Biochemist: The target is the phosphocarrier protein HPr from Bacillota: MIEKTVKIENELGLHARPAALFVRECSKYKSEIYLKKNDFQINAKSIMGIMAMGISEGDEVEIIVDGPDEERAMSEIVKVLEEL

The starting antibody Fv, numbered sequentially along each chain, is: VH: EVQLQESGPSLVKPSQTLSLTCSVTGDSVTSIARSWIRKFPGNKLEYMGYIDYKGGAKYHPSLKSRISITRDTSKNQHYLQLSSVTTEDTATYYCANGSLKYWGEGTLVTVSA VL: DIVLTQSPATLSVTPGDSVSLSCRASQSILKELHWYQQKSHESPRLLIKYASKLESGIPSRFSGSGSGTDFTLSINSVETEDFGMYFCQQAHVPLYTFGGGTKLEIK

Co-folded model of the target and the binder:
């Protein structure tokens, strides 16, 4: 299991198209992937959860990745968040 | 050790506002989301809503017109107000964190004429 | 709202019996389901998170399984302190919802 805190720099946060792209990327990996804001933790492979969390520009979120491909998953997920 | 304790009246008359306080010790009230849950007679649990670390509140749609969750950081407390109560609001009220790992002891509030 | 249906409503057993409690969701919630125990005059106690992850300090006789819409809490060899109410809670989207509960009582 690896954890990393990131600040959401994308102007739209994780809403609409950015959320869909992020969920699609997370879904490529075998690892369990969660986002945590406050003490709410949601499944990063669920578009419903991501939208319900309400992640906006400037929010700090913790990424939690646990599984056989966790290092590659974390690396690529952070890249996706930076490129949105 | 984090501790949560509810306080407030145990009896409220119909049409009045129910006001409860949650006192937080061992943690800052602003460090995480703070929530209210109630348990009705018959063991039904209802998640009423929460206040997030930035002070924004979210409420169950069925309560939205009657509920307010606020906080006072200087007292390390958060509050529930439920207006226009009826006997259907009789329940044990709990405060908890957002993830529902830490719960207060609960306080029974009876709404009766 | 995501509706959680628990069954049975009441389960009467003798200490030492092994039991399973059911929780069914109205739509897929992946593995985002928590189980709580509540004894008389106590607040709910988190037992299992994310369908199968045992909370720290909870006895290993408790276990959970399932995903999607069908979930099970199992208690291997029930002890006298295990009698009380058991609730499932969906953790898929805030504002959370709870099942109606299963009462575990002594036969």
């Amino acid at each position: 299991m690896i954890e990393k805190t990131v600040k959401i720099e994308n102007e739209l946060g994780l809403h609409a198209r950015p959320a869909a792209l992020f969920v699609r990327e997370c879904s490529k990996y075998k690892s369990e992937i969660y986002l945590k804001k406050n003490d709410f933790q949601i499944n990063a492979k669920s578009i419903m959860g991501i939208m319900a969390m309400g992640i906006s520009e400037g929010d700090e979120v913790e990424i939690i990745v646990d599984g056989p491909d966790e290092e590659r998953a974390m690396s690529e997920i952070v890249k996706v968040l930076e490129e949105l | 050790e984090v501790q949560l304790q509810e306080s407030g009246p145990s009896l409220v008359k119909p049409s009045q506002t129910l006001s409860l306080t949650c006192s937080v010790t061992g943690d800052s009230v602003t460090s995480i989301a703070r929530s209210w849950i109630r348990k009705f007679p018959g063991n039904k649990l209802e998640y009423m809503g929460y206040i997030d670390y930035k002070g924004g509140a979210k409420y169950h749609p069925s309560l939205k017109s009657r509920i307010s969750i606020t906080r006072d950081t200087s007292k390390n407390q958060h509050y529930l107000q439920l207006s226009s109560v009826t006997t259907e609001d009789t329940a044990t009220y709990y405060c908890a964190n957002g993830s529902l790992k830490y719960w207060g002891e609960g306080t029974l509030v009876t709404v009766s004429a | 709202d995501i509706v959680l249906t628990q069954s049975p409503a009441t389960l009467s057993v003798t200490p030492g019996d092994s039991v399973s409690l059911s929780c069914r969701a109205s739509q897929s919630i992946l593995k985002e389901l928590h189980w709580y125990q509540q004894k008389s005059h106590e607040s709910p106690r988190l037992l299992i998170k994310y369908a199968s992850k045992l909370e720290s300090g909870i006895p290993s006789r408790f276990s959970g399984s399932g995903s999607g819409t069908d979930f099970t809490l199992s208690i291997n060899s029930v002890e006298t302190e295990d009698f009380g109410m058991y609730f499932c809670q969906q953790a898929h989207v805030p504002l959370y919802t709870f099942g109606g509960g299963t009462k575990l009582e002594i036969k």

Structural biologist: Every structure and effect on binding here comes from computation, not experiment.

Biochemist: Is L:Pro94 to Leu, in the light chain, favourable or unfavourable for binding?

Structural biologist: Favourable, by prediction. In CDR-L3, proline only grazes target Phe40 and Ala52, whereas leucine packs against Phe40, probably covering the hydrophobic ring better. The heavy chain also gains backbone hydrogen bonds with target Asn38 and Asp39. This design becomes the parent.

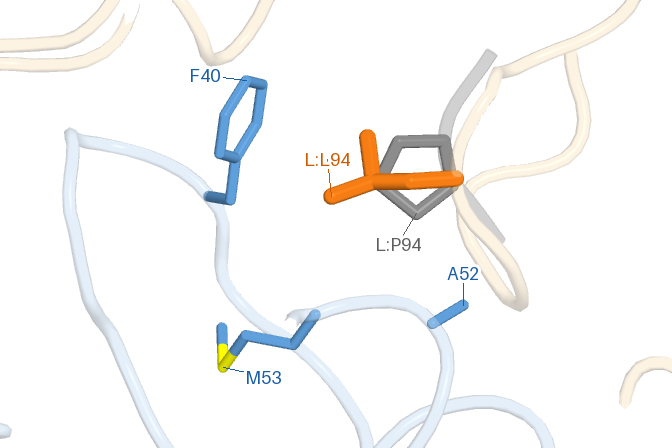
L:Pro94 to Leu, with the old side chain gray, the new one orange, and target Phe40, Ala52 and Met53 blue. Each close-up shows one of several predicted models, with close polar atoms joined by dashes; the text goes by what most predictions agree on, which may be fewer bonds.

Biochemist: Does binding survive H:Tyr50 to Ile, in the heavy chain, together with L:Leu94 to Tyr?

Structural biologist: No, it is predicted to weaken greatly. Both original residues rest against target Phe40, so its packing may be disrupted, but there is no reliable model of the complex, and neither mutation can be singled out.

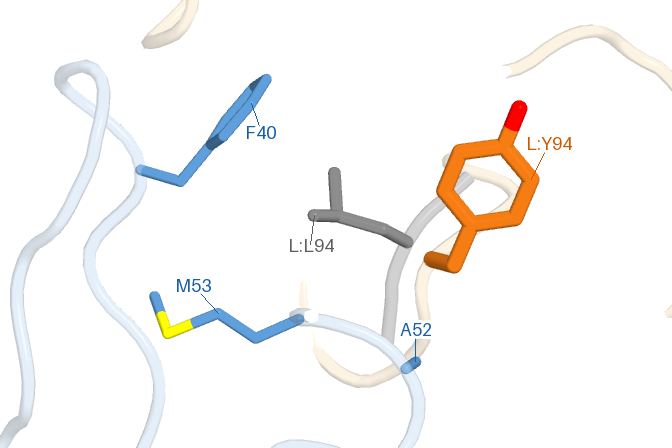
L:Leu94 to Tyr, overlaid on the parent's pose, near target Phe40, Ala52 and Met53.

Biochemist: Is H:Tyr53 to Phe with L:Lys53 to Arg likely to be harmful?

Structural biologist: Yes, predicted to be very harmful. The CDR-H2 tyrosine contacts target Asn38 and hydrogen-bonds to Asp59, while the CDR-L2 lysine brushes target Glu32. Phenylalanine lacks the hydroxyl, but the new pose is too uncertain to establish a cause.

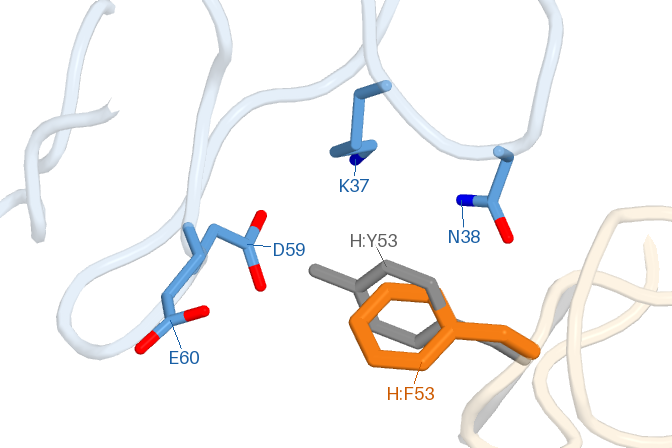
H:Tyr53 to Phe, overlaid on the parent's pose, near target Asn38 and Asp59.

Biochemist: Is H:Tyr53 to Asp favourable or unfavourable?

Structural biologist: Favourable in the model. Aspartate gives up the bond to target Asp59 but keeps the packing and backbone hydrogen bond with Asn38, and adds another hydrogen bond there. A short polar side chain seems to suit that loop asparagine. This is the new parent.

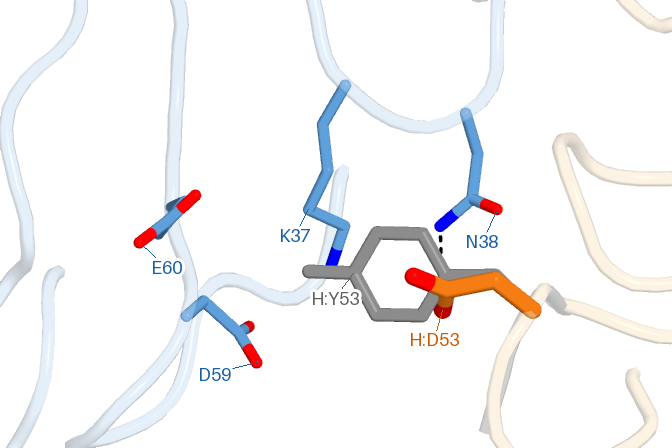
H:Tyr53 to Asp beside target Asn38 and Asp59.

Biochemist: Does binding survive L:Ala91 to Leu intact?

Structural biologist: No, predicted binding weakens. Either CDR-L3 residue only skims target Gln41 and Ile42, while L:Glu32 loses its contacts with target Tyr34, and L:His92 its packing on Ser46. The added bulk may displace its neighbours.

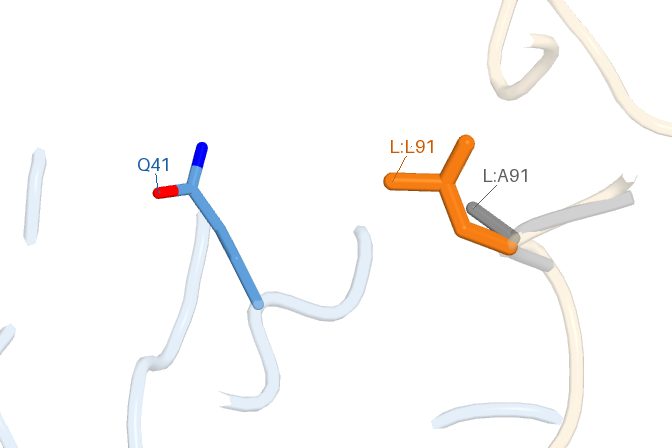
L:Ala91 to Leu near target Gln41.

Biochemist: Is H:Ala33 to Tyr with L:Gln27 to Leu likely to do harm?

Structural biologist: Yes, severe harm is predicted, and no dependable pose emerges. The CDR-H1 alanine fits against target Asn38 and Phe40, with backbone hydrogen bonds to Asn38; the CDR-L1 glutamine hardly reaches Met48. Tyrosine could crowd that snug site, though the pairing leaves the cause open.

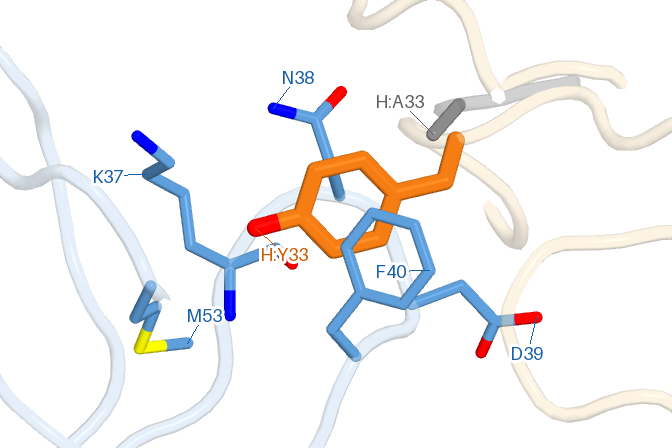
H:Ala33 to Tyr, overlaid on the parent's pose, near target Asn38, Asp39 and Phe40.

Biochemist: Is L:Ala91 to Val favourable or unfavourable?

Structural biologist: Unfavourable, as computed. Valine just grazes target Gln41, L:Glu32 again lets go of Tyr34, and L:Leu30 comes off Asn43. Both larger side chains cost neighbouring contacts, suggesting this position should stay small.

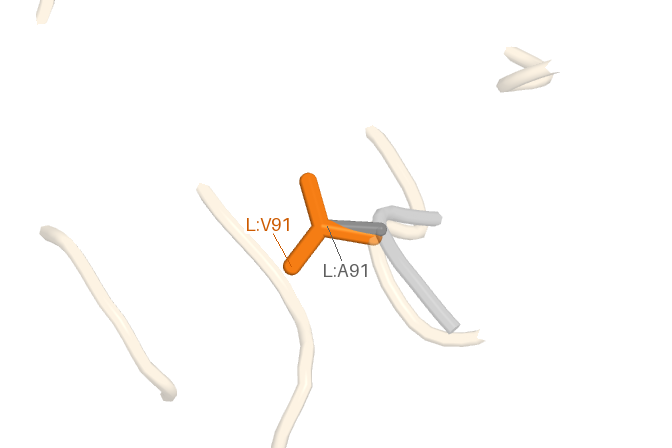
L:Ala91 to Val, with no target residue close enough to draw.

Biochemist: Does binding survive L:Leu94 to Glu intact?

Structural biologist: No, modelled binding weakens sharply. Glutamate still lies against target Phe40, but burying a charge beside that ring is probably costly. Contacts from L:Glu32 to target Tyr34 also disappear, as does the packing of L:His92 on Ser46.

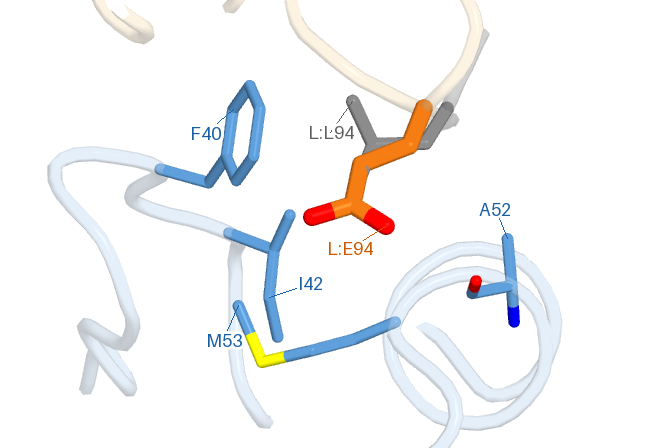
L:Leu94 to Glu among target Phe40, Ile42, Ala52 and Met53.

Biochemist: Is H:Ile32 to Phe with H:Asp53 to Ser likely to be harmful?

Structural biologist: No, predicted to be neutral. In CDR-H1, phenylalanine keeps the contact with target Asp39, while serine preserves both of aspartate's hydrogen bonds to Asn38. Neither retains the packing against Asn38. Nearby backbone bonds shift from Asn38 towards Asp39, perhaps balancing out. The parent stays.

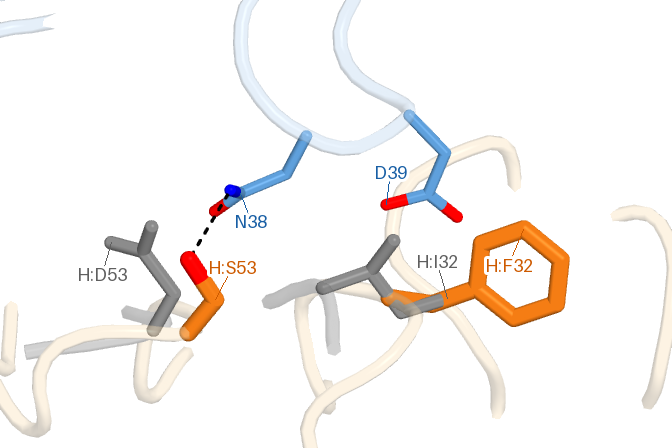
H:Ile32 to Phe and H:Asp53 to Ser beside target Asn38 and Asp39.

Biochemist: Is H:Tyr50 to Leu favourable or unfavourable?

Structural biologist: Strongly unfavourable, by prediction. This CDR-H2 position still meets target Phe40, but leucine presumably replaces an aromatic partner poorly. The backbone-to-backbone bonds from H:Ala33 to target Asn38 and H:Ser99 to Asp39 also go, although other Asp39 contacts form.

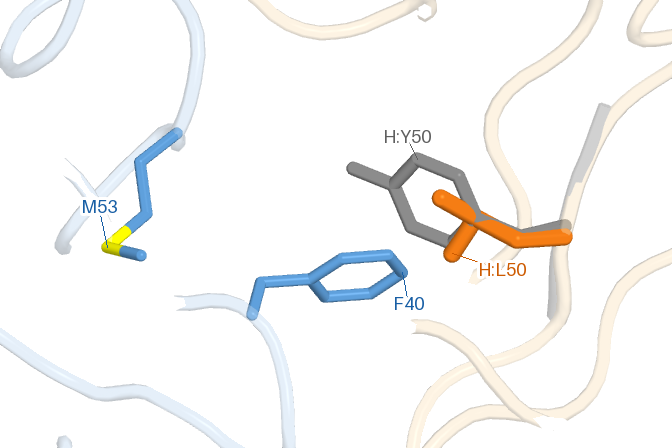
H:Tyr50 to Leu beside target Phe40 and Met53.

Biochemist: Does binding survive H:Asp53 to Gln intact?

Structural biologist: No, it is expected to weaken. Glutamine keeps the packing and backbone bond with target Asn38 but loses the additional hydrogen bond, possibly because it is too long. H:Ile32 and H:Ala33 also lose some contact with Asn38.

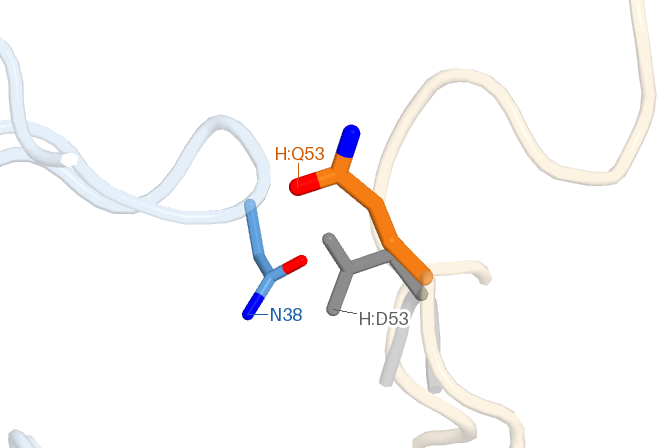
H:Asp53 to Gln beside target Asn38.

Biochemist: Is H:Asp53 to Asn likely to be harmful?

Structural biologist: No, it looks neutral in the model. Asparagine reproduces aspartate's contacts with target Asn38, suggesting that length and hydrogen bonding matter more than charge. The parent keeps aspartate.

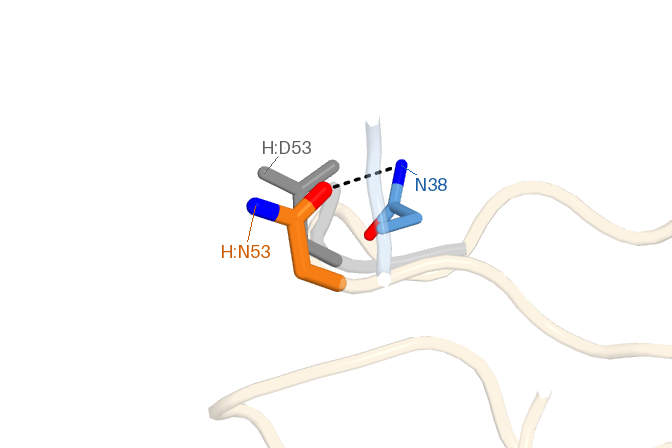
H:Asp53 to Asn beside target Asn38.

Biochemist: Is L:Tyr50 to Lys favourable or unfavourable?

Structural biologist: Favourable, as predicted for this CDR-L2 position. Lysine keeps the packing on target Tyr34 and loses the hydrogen bond to Gln41, so the contacts don't explain the gain. Its charge might suit a target strand that carries Glu32. This design becomes the parent.

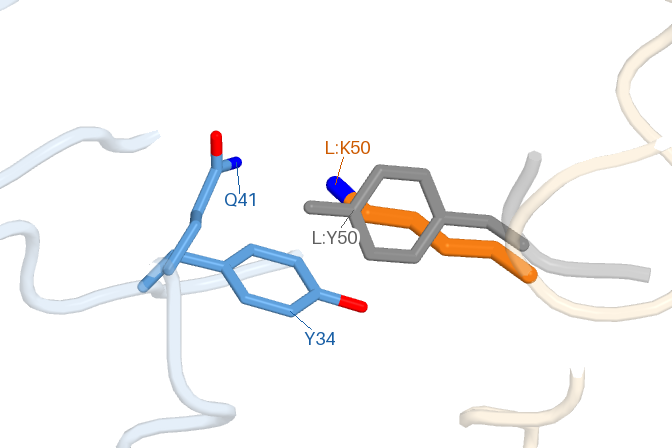
L:Tyr50 to Lys near target Tyr34 and Gln41.

Biochemist: Does binding survive L:Glu32 to Ile intact?

Structural biologist: No, computed binding falls steeply. The CDR-L1 glutamate packs against and hydrogen-bonds to target Tyr34 and Asn43. Isoleucine's side chain cannot form such bonds and keeps only the Tyr34 packing, while L:His92 loses hold of Ser46. L:Lys53 also switches its salt bridge from target Glu32 to Asp66. The lost polar network is the likely cause.

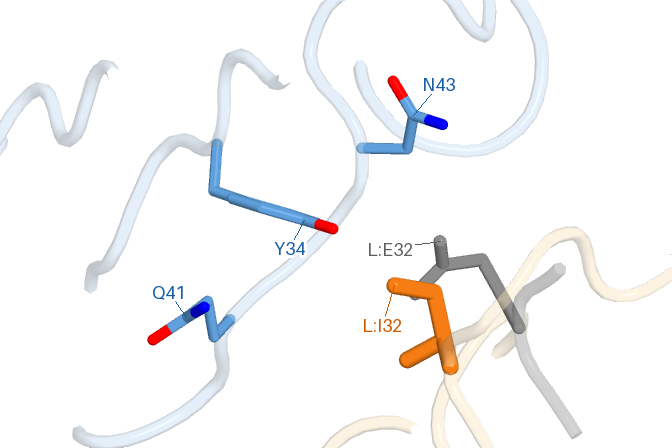
L:Glu32 to Ile among target Tyr34, Gln41 and Asn43.

Biochemist: Is L:Leu30 to Phe with L:His92 to Asp likely to be harmful?

Structural biologist: No, predicted to be beneficial. In CDR-L1, phenylalanine lies against target Lys45 and Ser46, whereas leucine meets Asn43. In CDR-L3, aspartate keeps histidine's hydrogen bond to Ser46 without its packing. The ring may cover this loop better, and the acid may complement Lys45, but their contributions can't be separated. Both carry forward.

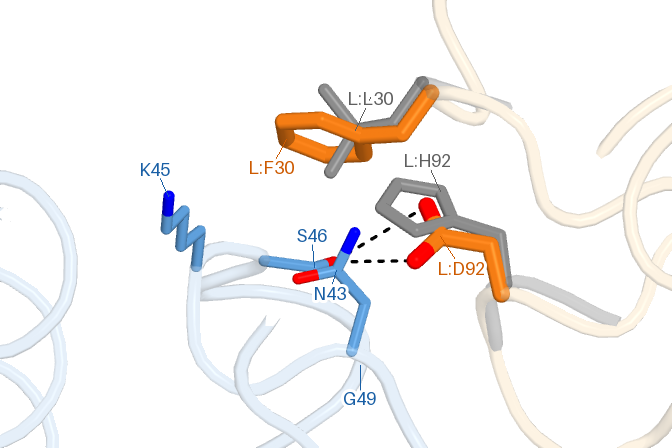
L:Leu30 to Phe and L:His92 to Asp near target Asn43, Lys45 and Ser46.

Biochemist: Is H:Tyr50 to Thr with H:Gly98 to Arg favourable or unfavourable?

Structural biologist: Very unfavourable, by prediction. Threonine removes a ring from beside target Phe40, and arginine adds bulk where the CDR-H3 glycine skims Asn38, Asp39 and Phe40. Either could hurt, but the complex can't be modelled reliably.

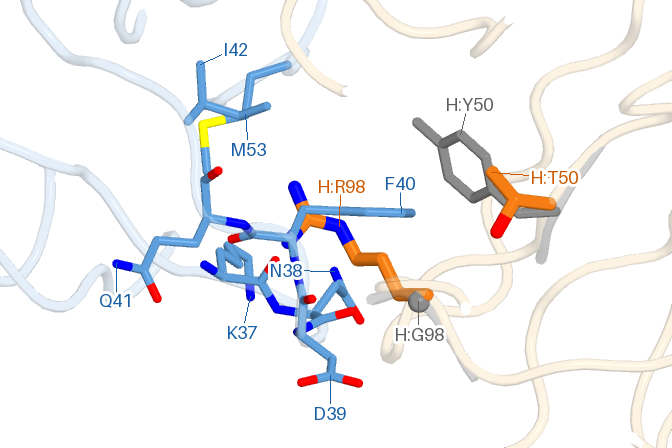
H:Tyr50 to Thr and H:Gly98 to Arg, overlaid on the parent's pose, near target Asn38, Asp39 and Phe40.

Biochemist: Does binding survive H:Ala33 to Ile with H:Gly98 to Tyr?

Structural biologist: No, a large loss is predicted. Both small residues border target Asn38 and Phe40, and larger ones may block the close approach of the backbones. Without a trustworthy pose, that remains an inference about the pair.

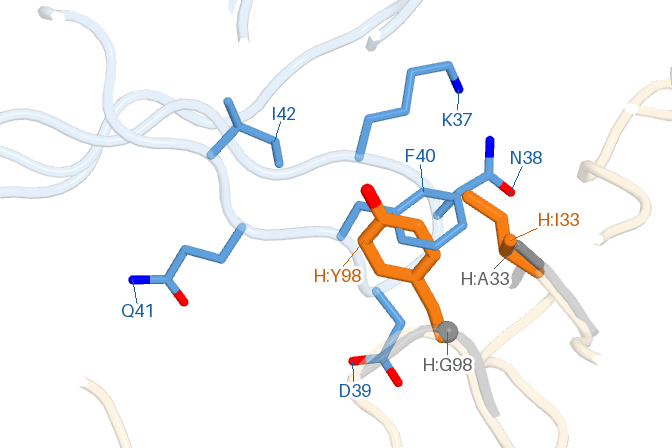
H:Ala33 to Ile and H:Gly98 to Tyr, overlaid on the parent's pose, near target Asn38, Asp39 and Phe40.

Biochemist: Is H:Ile32 to Leu likely to be harmful?

Structural biologist: No, it is expected to be neutral. Leucine stays against target Asp39 but leaves Asn38, and H:Ala33 loses a backbone bond to Asn38. The position seems to tolerate different hydrophobic shapes. The parent keeps isoleucine.

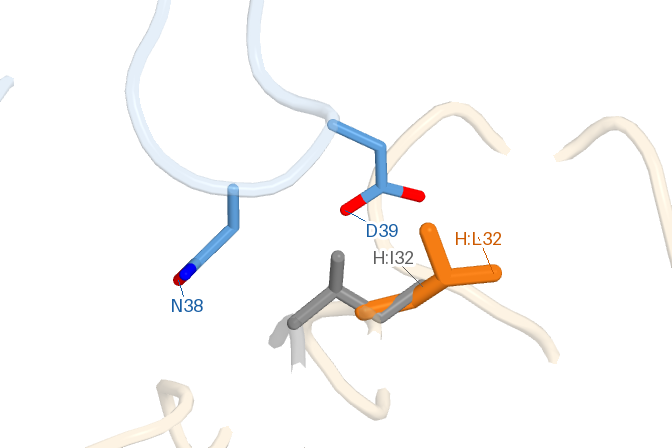
H:Ile32 to Leu beside target Asn38 and Asp39.

Biochemist: Which design comes out best overall?

Structural biologist: The one combining H:Tyr53 to Asp, L:Leu30 to Phe, L:Tyr50 to Lys, L:His92 to Asp and L:Pro94 to Leu. It is predicted to bind far better than the starting design, with a confidently modelled interface: VH: EVQLQESGPSLVKPSQTLSLTCSVTGDSVTSIARSWIRKFPGNKLEYMGYIDDKGGAKYHPSLKSRISITRDTSKNQHYLQLSSVTTEDTATYYCANGSLKYWGEGTLVTVSA VL: DIVLTQSPATLSVTPGDSVSLSCRASQSIFKELHWYQQKSHESPRLLIKKASKLESGIPSRFSGSGSGTDFTLSINSVETEDFGMYFCQQADVLLYTFGGGTKLEIK

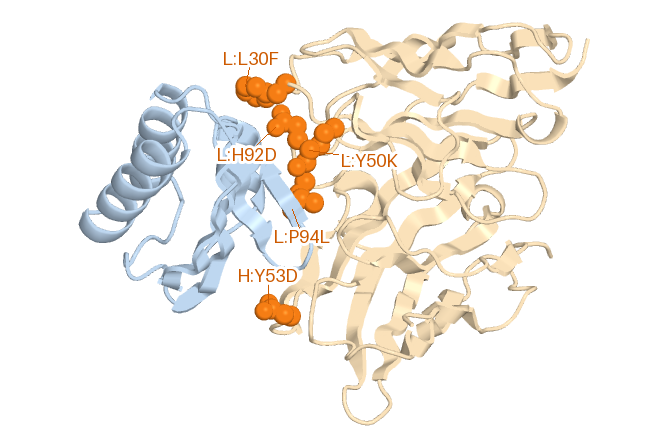
The whole final complex, with the target pale blue, the binder pale orange and the mutated side chains as orange spheres.

Biochemist: What does this target want from a binder?

Structural biologist: The predictions favour hydrophobic packing around target Phe40, from an aromatic H:Tyr50 along with L:Leu94 and L:Tyr96. At the target's Asn38 and Asp39 loop, they favour hydrogen bonds from H:Ala33's backbone, H:Asn97, H:Ser99 and a short polar residue such as Asp or Asn at H:53. Nearby, H:Lys54 pairs with target Asp59.

On the light chain, they favour L:Glu32 bonding to target Tyr34 and Asn43, L:Lys50 against Tyr34, and L:Phe30 together with L:Asp92 at the Lys45 and Ser46 loop. L:Lys31 and L:Lys53 form salt bridges with target Glu32, and L:Val93 covers Met48.

They argue against enlarging L:Ala91, putting an acid at L:94, or replacing H:Tyr50 or L:Glu32 with an aliphatic residue. Bulk at H:Ala33 and H:Gly98 also looks best avoided, though that evidence comes only from paired mutations.